# Fitting a nanobody to a STAS domain

A phenylalanine sits in a loop near the end of a STAS domain-containing protein from Winogradskyella. Together with a tyrosine-bearing helix and a short strand, it forms the site our nanobody is modelled against. All structures and outcomes here are computed predictions, untested by experiment.

The target: MAITIEENNGIYEVQGPLTVNTAKNFQSHCELIMNHDKQLTIDVQFLTDIDEDGIKAIHALYTNAIYKDCAFFIEGNRSKKLYEAFPFTVAAA

The starting nanobody: QVQLVESGGGLVQAGDSLRLSCAASGLTGTILEMGWFRQAPGREREFVASIDLNGRTFYGTDSVKGRFAISRDNAKNTMYLQMNSLKPEDTAVYYCAALVLSSSGTLYTYWGQGTQVTVSS

Co-folded model of the target and the binder:
Amino acid sequence: MAITIEENNGIYEVQGPLTVNTAKNFQSHCELIMNHDKQLTIDVQFLTDIDEDGIKAIHALYTNAIYKDCAFFIEGNRSKKLYEAFPFTVAAA
Amino acid sequence: QVQLVESGGGLVQAGDSLRLSCAASGLTGTILEMGWFRQAPGREREFVASIDLNGRTFYGTDSVKGRFAISRDNAKNTMYLQMNSLKPEDTAVYYCAALVLSSSGTLYTYWGQGTQVTVSS
Repeated sequence: MAITIEENNGIYEVQGPLTVNTAKNFQSHCELIMNHDKQLTIDVQFLTDIDEDGIKAIHALYTNAIYKDCAFFIEGNRSKKLYEAFPFTVAAA
Repeated sequence: QVQLVESGGGLVQAGDSLRLSCAASGLTGTILEMGWFRQAPGREREFVASIDLNGRTFYGTDSVKGRFAISRDNAKNTMYLQMNSLKPEDTAVYYCAALVLSSSGTLYTYWGQGTQVTVSS
């Protein structure tokens, strides 16, 4: 199953499943954006699913942002699983 | 086992100040971020403020920004929320949360039990 990332006004809309089959490609793509721009805002409201590998990808992006002093924010309603695992990086509305 | 204990809540009048504390114990890793969330009756839990390992601070709404100040004492693994000019709208249970990078490289989120803040007019 494919995941898509589309930029809209500086926010990267993520659509589809963020799971074992998509998490590595998602993480690699987001790391390139973040390394280039020194920041990344993703919108997660269109995620159709997230599993433990998807959560690990989000955690890796955040950990990378902390140690490289890059900005990482999450927009959109988080699923209960994602919120409980990672409630931070709330973009101010 | 990591535990977060909030303190400093209570009943105050509008315009008063309170300072909340969140002490972390049982750490086996590095706290990458700590923060405060609040939940008023019948409402969803909302983000109030956080501070990361690099000292960057984040605030939820503009009405909180400028009135509340978050700080961290790394030596004590304790986070503080200074709340000034309190309003009845600030009435809620305030929860501490921490994002901890374990020695194995796994990232965990821990939550405290909550402390009640009540602001009367």

Numbering is sequential along each chain, not an antibody scheme. Initially, the binder's E33, F37, S50, A97 and L99 surround that phenylalanine, F88, while all three CDR loops reach the target helix spanning H59 to Y67. Each mutant is built on the current lead, beginning with this design.

## The helix face and the F88 loop

What does G35I/L53S do? Predicted affinity falls. In CDR2, serine gives up leucine's hydrophobic contacts with target I66 and Y67, while the new CDR1 isoleucine only grazes I66. The nanobody also docks differently, so the cause is hard to assign.

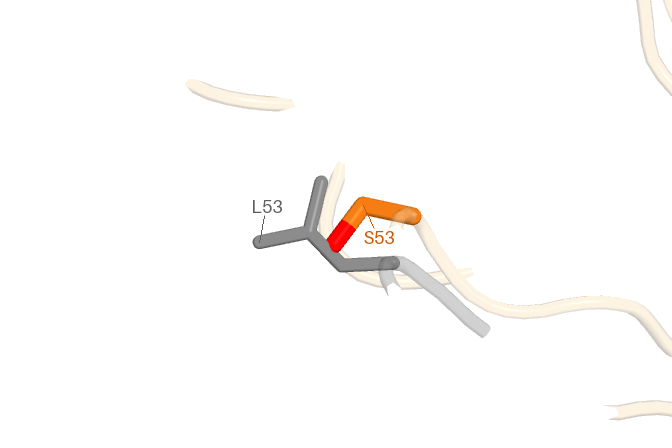
L53S, with the old binder laid onto the new pose; close-ups show old side chains gray, new ones orange and any target residues blue. Only one of the repeated predictions is pictured each time, with dashes for its possible hydrogen bonds; the discussion ignores those that don't recur across predictions.

How does S50L/L107R fare? The modelled interaction gets much weaker. S50 in CDR2 lay against target F88, and L107 in CDR3 against target H59, but the mutant has no reliable placement. Crowding beside F88 or charge beside the helix could be responsible.

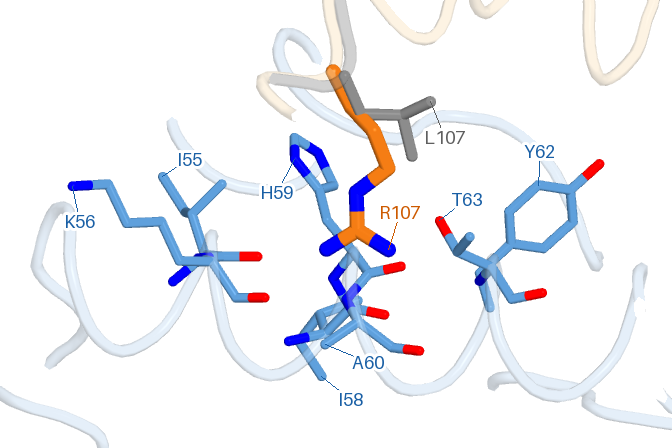
L107R, laid onto the earlier pose, near target H59, Y62 and T63.

What about two aromatic rings, E33F/N54F? The predicted loss is large, and no dependable binding mode emerges. Binder E33 hydrogen-bonded to target Y62, and binder N54 to the backbone of target I66. A phenylalanine side chain can make neither bond.

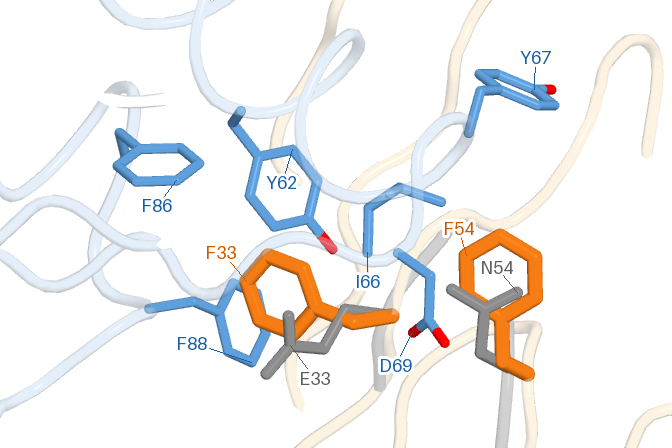
E33F/N54F, laid onto the earlier pose, near target Y62, I66 and F88.

Where does N54K/L99F/L101Y land? It is inferior by the score. The lysine trades the I66 hydrogen bond for a salt bridge with target D69, and in CDR3, F99 adds target P87 to its contacts while Y101 adds T63. Touching more of the target need not mean a better fit.

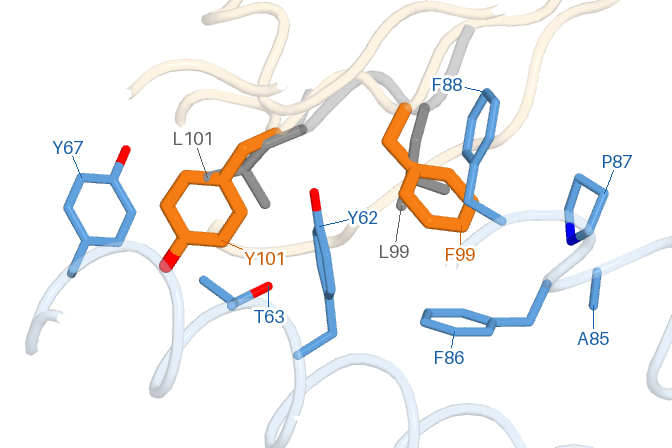
L99F/L101Y beside target Y62, T63, Y67, P87 and F88.

What comes of L32P/L99I/L107F? The modelled interaction weakens, and the binder adopts another orientation. Proline, which lacks a backbone NH, loses CDR1 L32's backbone hydrogen bond to target Y62 and its packing on the helix. Binder I99 leaves target F86 and F88, and F107 moves from target H59 to Y62, F72 and I74.

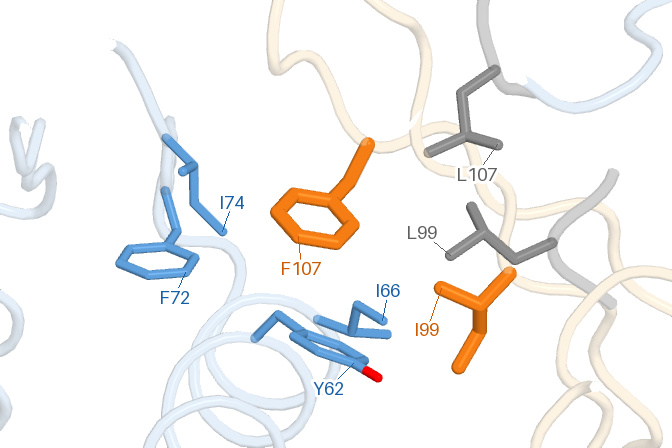
L99I/L107F near target Y62, I66, F72 and I74, with the old binder laid onto the new pose.

And E33D/A98R? It is predicted to be very damaging, leaving the docking uncertain. Aspartate keeps E33's charge but may be too short to reach target Y62. Alternatively, arginine may not fit where the small CDR3 alanine skimmed target F88.

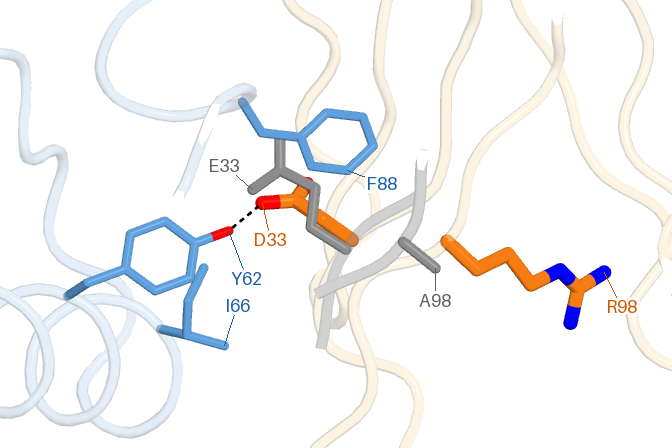
E33D/A98R with target Y62, I66 and F88.

Does L99N/L107Y change the picture? Predicted affinity stays about level, so the starting design remains the current lead. Binder N99 hydrogen-bonds to target Y62, and Y107 rests against target H59, Y62 and F86. These contacts may be offset by lost hydrogen bonds from binder positions 32, 107 and 109.

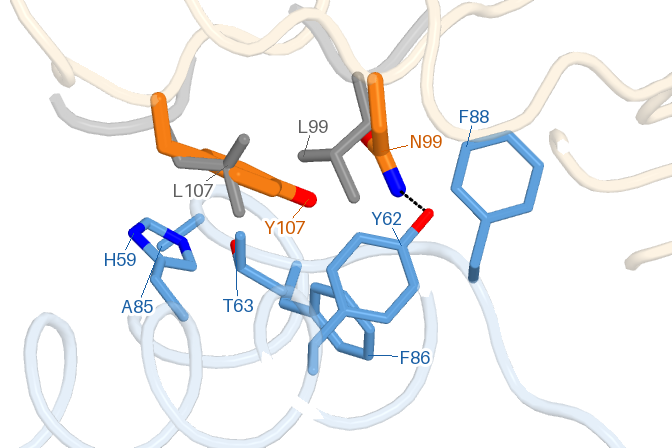
L99N/L107Y among target H59, Y62, F86 and F88.

## CDR2, the helix end and the strand

What happens with D52R/L99S? Predicted affinity rises, and this mutant becomes the current lead. Binder D52 simply lay against target I66; arginine keeps that contact and hydrogen-bonds to the backbone of target A65 and C70. Helix ends often expose carbonyl oxygens, which plausibly suit a long, positive donor.

The smaller S99 still meets target Y62 and F88, although binder L32 and N54 lose their hydrogen bonds. Because the mutations arrive together, neither earns sole credit.

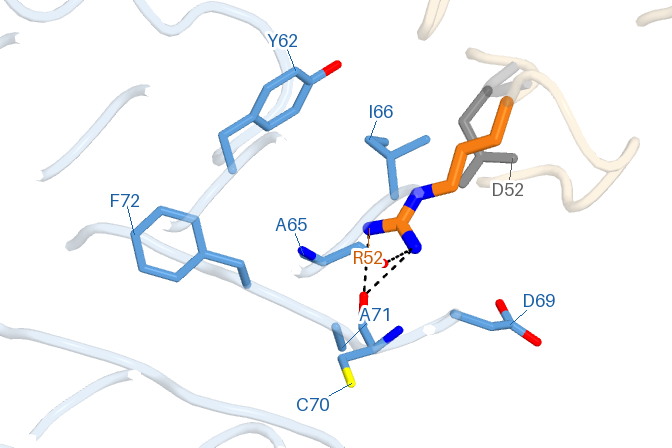
D52R beside target A65, I66 and C70.

How does the current lead take M34F/S50W? The modelled interaction becomes far weaker. Binder position 34 stays marginal, while tryptophan spreads from target F88 onto F73, T89 and V90. Meanwhile, binder L32 loses target Y62, T63 and Y67, suggesting that bulk by the loop compromises the fit at the helix.

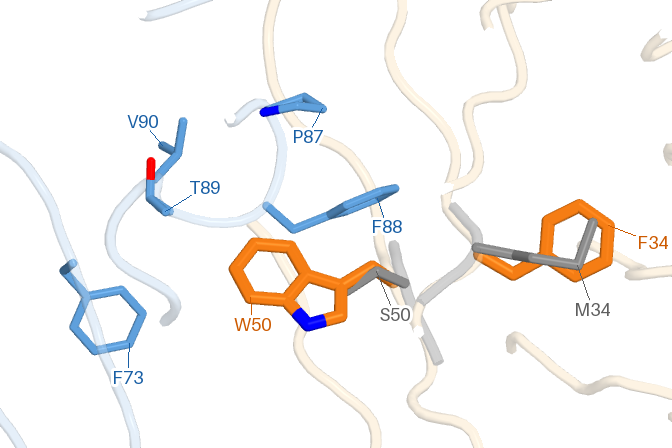
M34F/S50W with target F73, F88, T89 and V90.

What is the effect of R52F/S99I? Predicted affinity drops sharply. Phenylalanine cannot supply arginine's hydrogen bonds, and it settles against target Y62, A91 and A92 as the binder shifts. I99 reaches target F86, but binder L32 loses contacts along the helix.

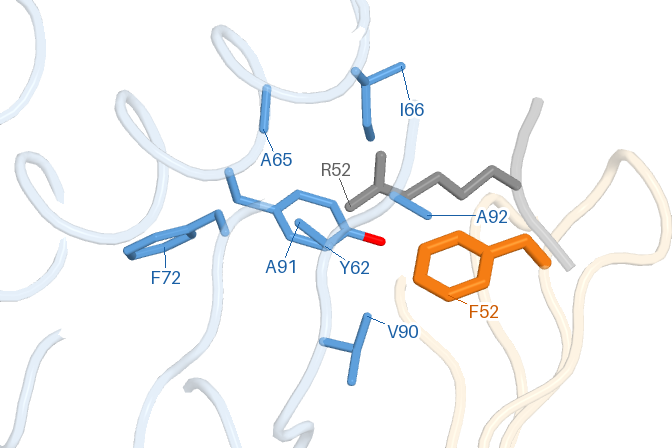
R52F among target Y62, I66, A91 and A92.

What follows from M34Q/R56V? There is a predicted loss. Binder R56 held target D69 through a salt bridge and a hydrogen bond to its backbone, both impossible for valine's side chain. That seems the likelier cause, since position 34 only brushes target F88 either way.

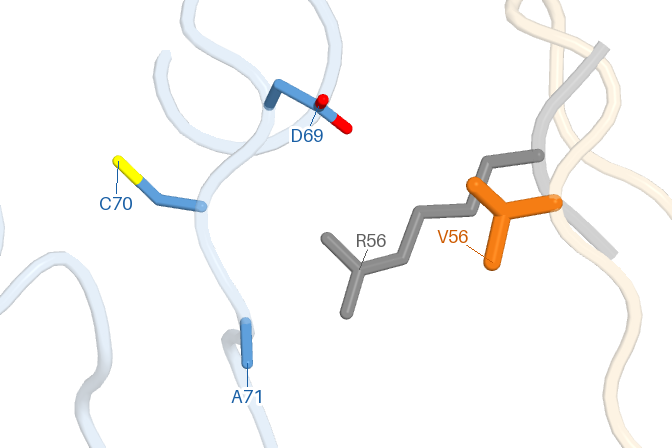
R56V near target D69, C70 and A71.

How about R52A/Y108N? It is far inferior by the score. Alanine removes the bonds to target A65 and C70, and binder S99 also loses target Y62. Binder position 108 has no lasting target contact before or after, which points toward the missing arginine.

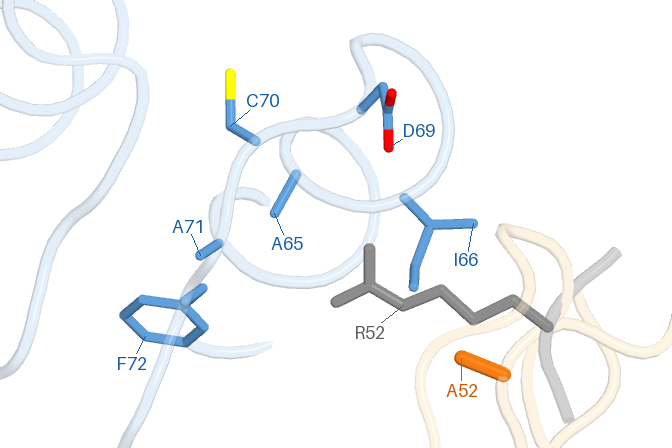
R52A beside target A65, I66 and C70.

## CDR3 and CDR1 along the helix

What does Y59W/L107A bring? It is predicted to be tolerated, with no clear change, and is not carried forward. Binder position 59 loses its backbone pairing with target A93. Perhaps in compensation, the backbone of binder A107 bonds to target H59, and binder S99 bonds to target Y62.

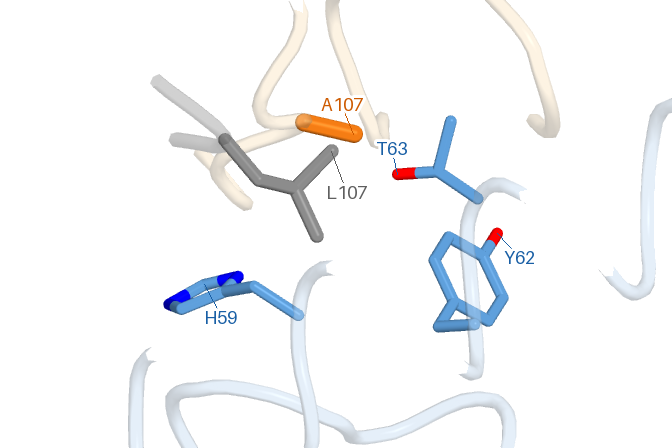
L107A near target H59, Y62 and T63.

How does R52A/S99A/L107P compare? Predicted affinity falls steeply, and no trustworthy complex forms in the model. The mutations remove arginine's bonds to the target backbone, take away a hydroxyl near target Y62 and stiffen CDR3 beside target H59. The result fits the other R52 replacements without isolating a cause.

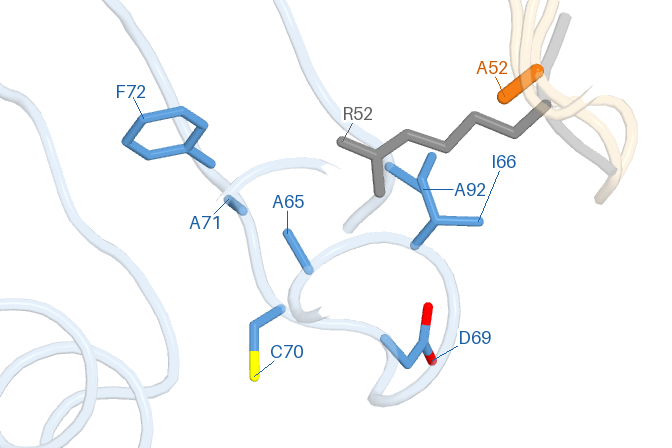
R52A with target A65, C70 and A92.

Where does T30V/S99I leave things? The modelled interaction is much weaker. Binder position 30 loses only a glancing contact with target Y67, while I99 keeps target Y62 and F88 and adds F86. The contacts do not explain this loss.

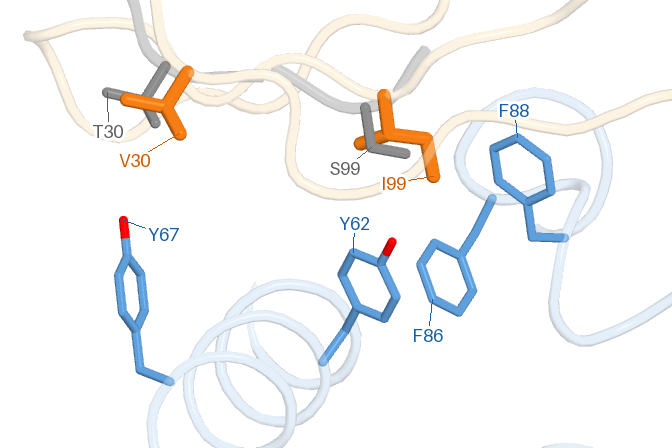
T30V/S99I with target Y62, Y67, F86 and F88.

What about E33D/G35A/L101R? It brings a large predicted loss, with no convincing placement. The mutations shorten the binder's link to target Y62, add a methyl near F88 and put charge where leucine met Y67. Any could matter, though every mutant replacing binder E33 has fared similarly.

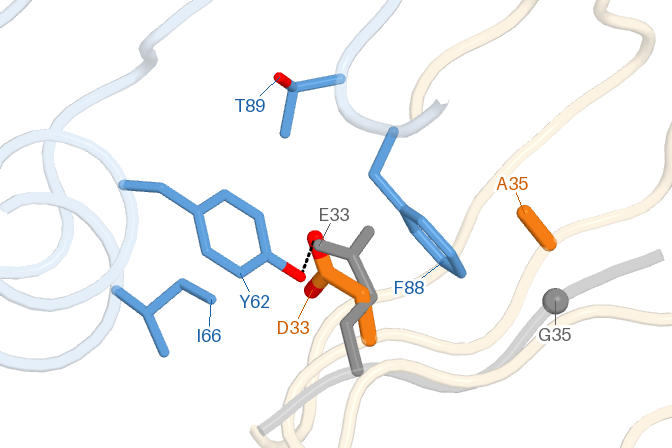
E33D/G35A near target Y62, I66 and F88.

What does G105D/L107P/Y108N do in CDR3? It gives a predicted gain and becomes the current lead. Proline keeps leucine's contacts with target H59 and Y62, D105 just grazes target T63, and N108 makes no persistent contact. Binder T106 now meets target H59 and binder F58 meets target A71, although the binder's L32 loses Y62 and its T109 loses a hydrogen bond to A85. A more favorable loop shape is one possible reason.

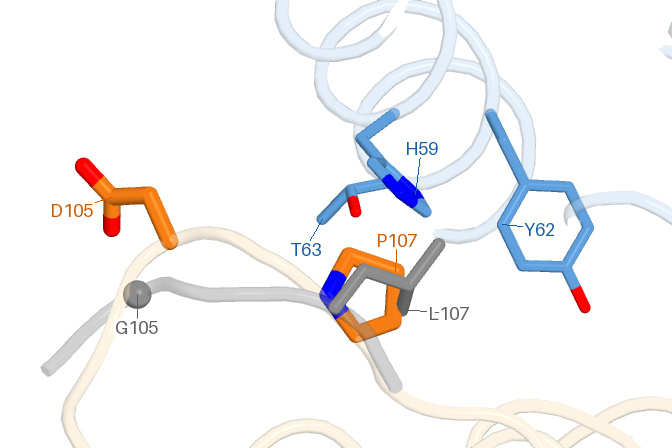
G105D/L107P beside target H59, Y62 and T63.

## The whole interface

The best design carries D52R/L99S/G105D/L107P/Y108N. It is far superior to the start by the score, and its interface is confidently predicted.

Its sequence: QVQLVESGGGLVQAGDSLRLSCAASGLTGTILEMGWFRQAPGREREFVASIRLNGRTFYGTDSVKGRFAISRDNAKNTMYLQMNSLKPEDTAVYYCAASVLSSSDTPNTYWGQGTQVTVSS

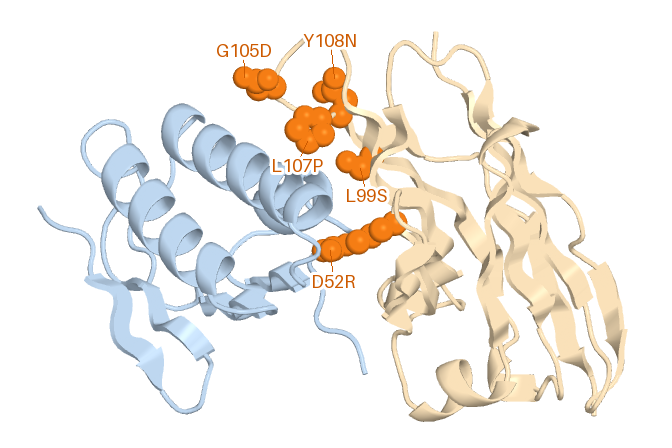
The final complex, with the target pale blue, the binder pale orange and side chains that differ from the start as orange spheres.

The predictions favor a binder that surrounds target F88 with F37, A97 and a small residue at 50, and offers glutamate at 33 to target Y62. At the helix end, they favor long, positive donors: binder R52 for the target backbone and R56 for target D69. Hydrophobic binder residues cover the rest, with L32 and L53 against target Y67 and F58 on the strand.

In CDR3, serine at 99 is favored alongside R52, and proline at 107 alongside D105 and N108. The changes to avoid, all seen only in combinations, are replacing E33, R52 or R56, adding bulk at 50, and putting isoleucine at 99.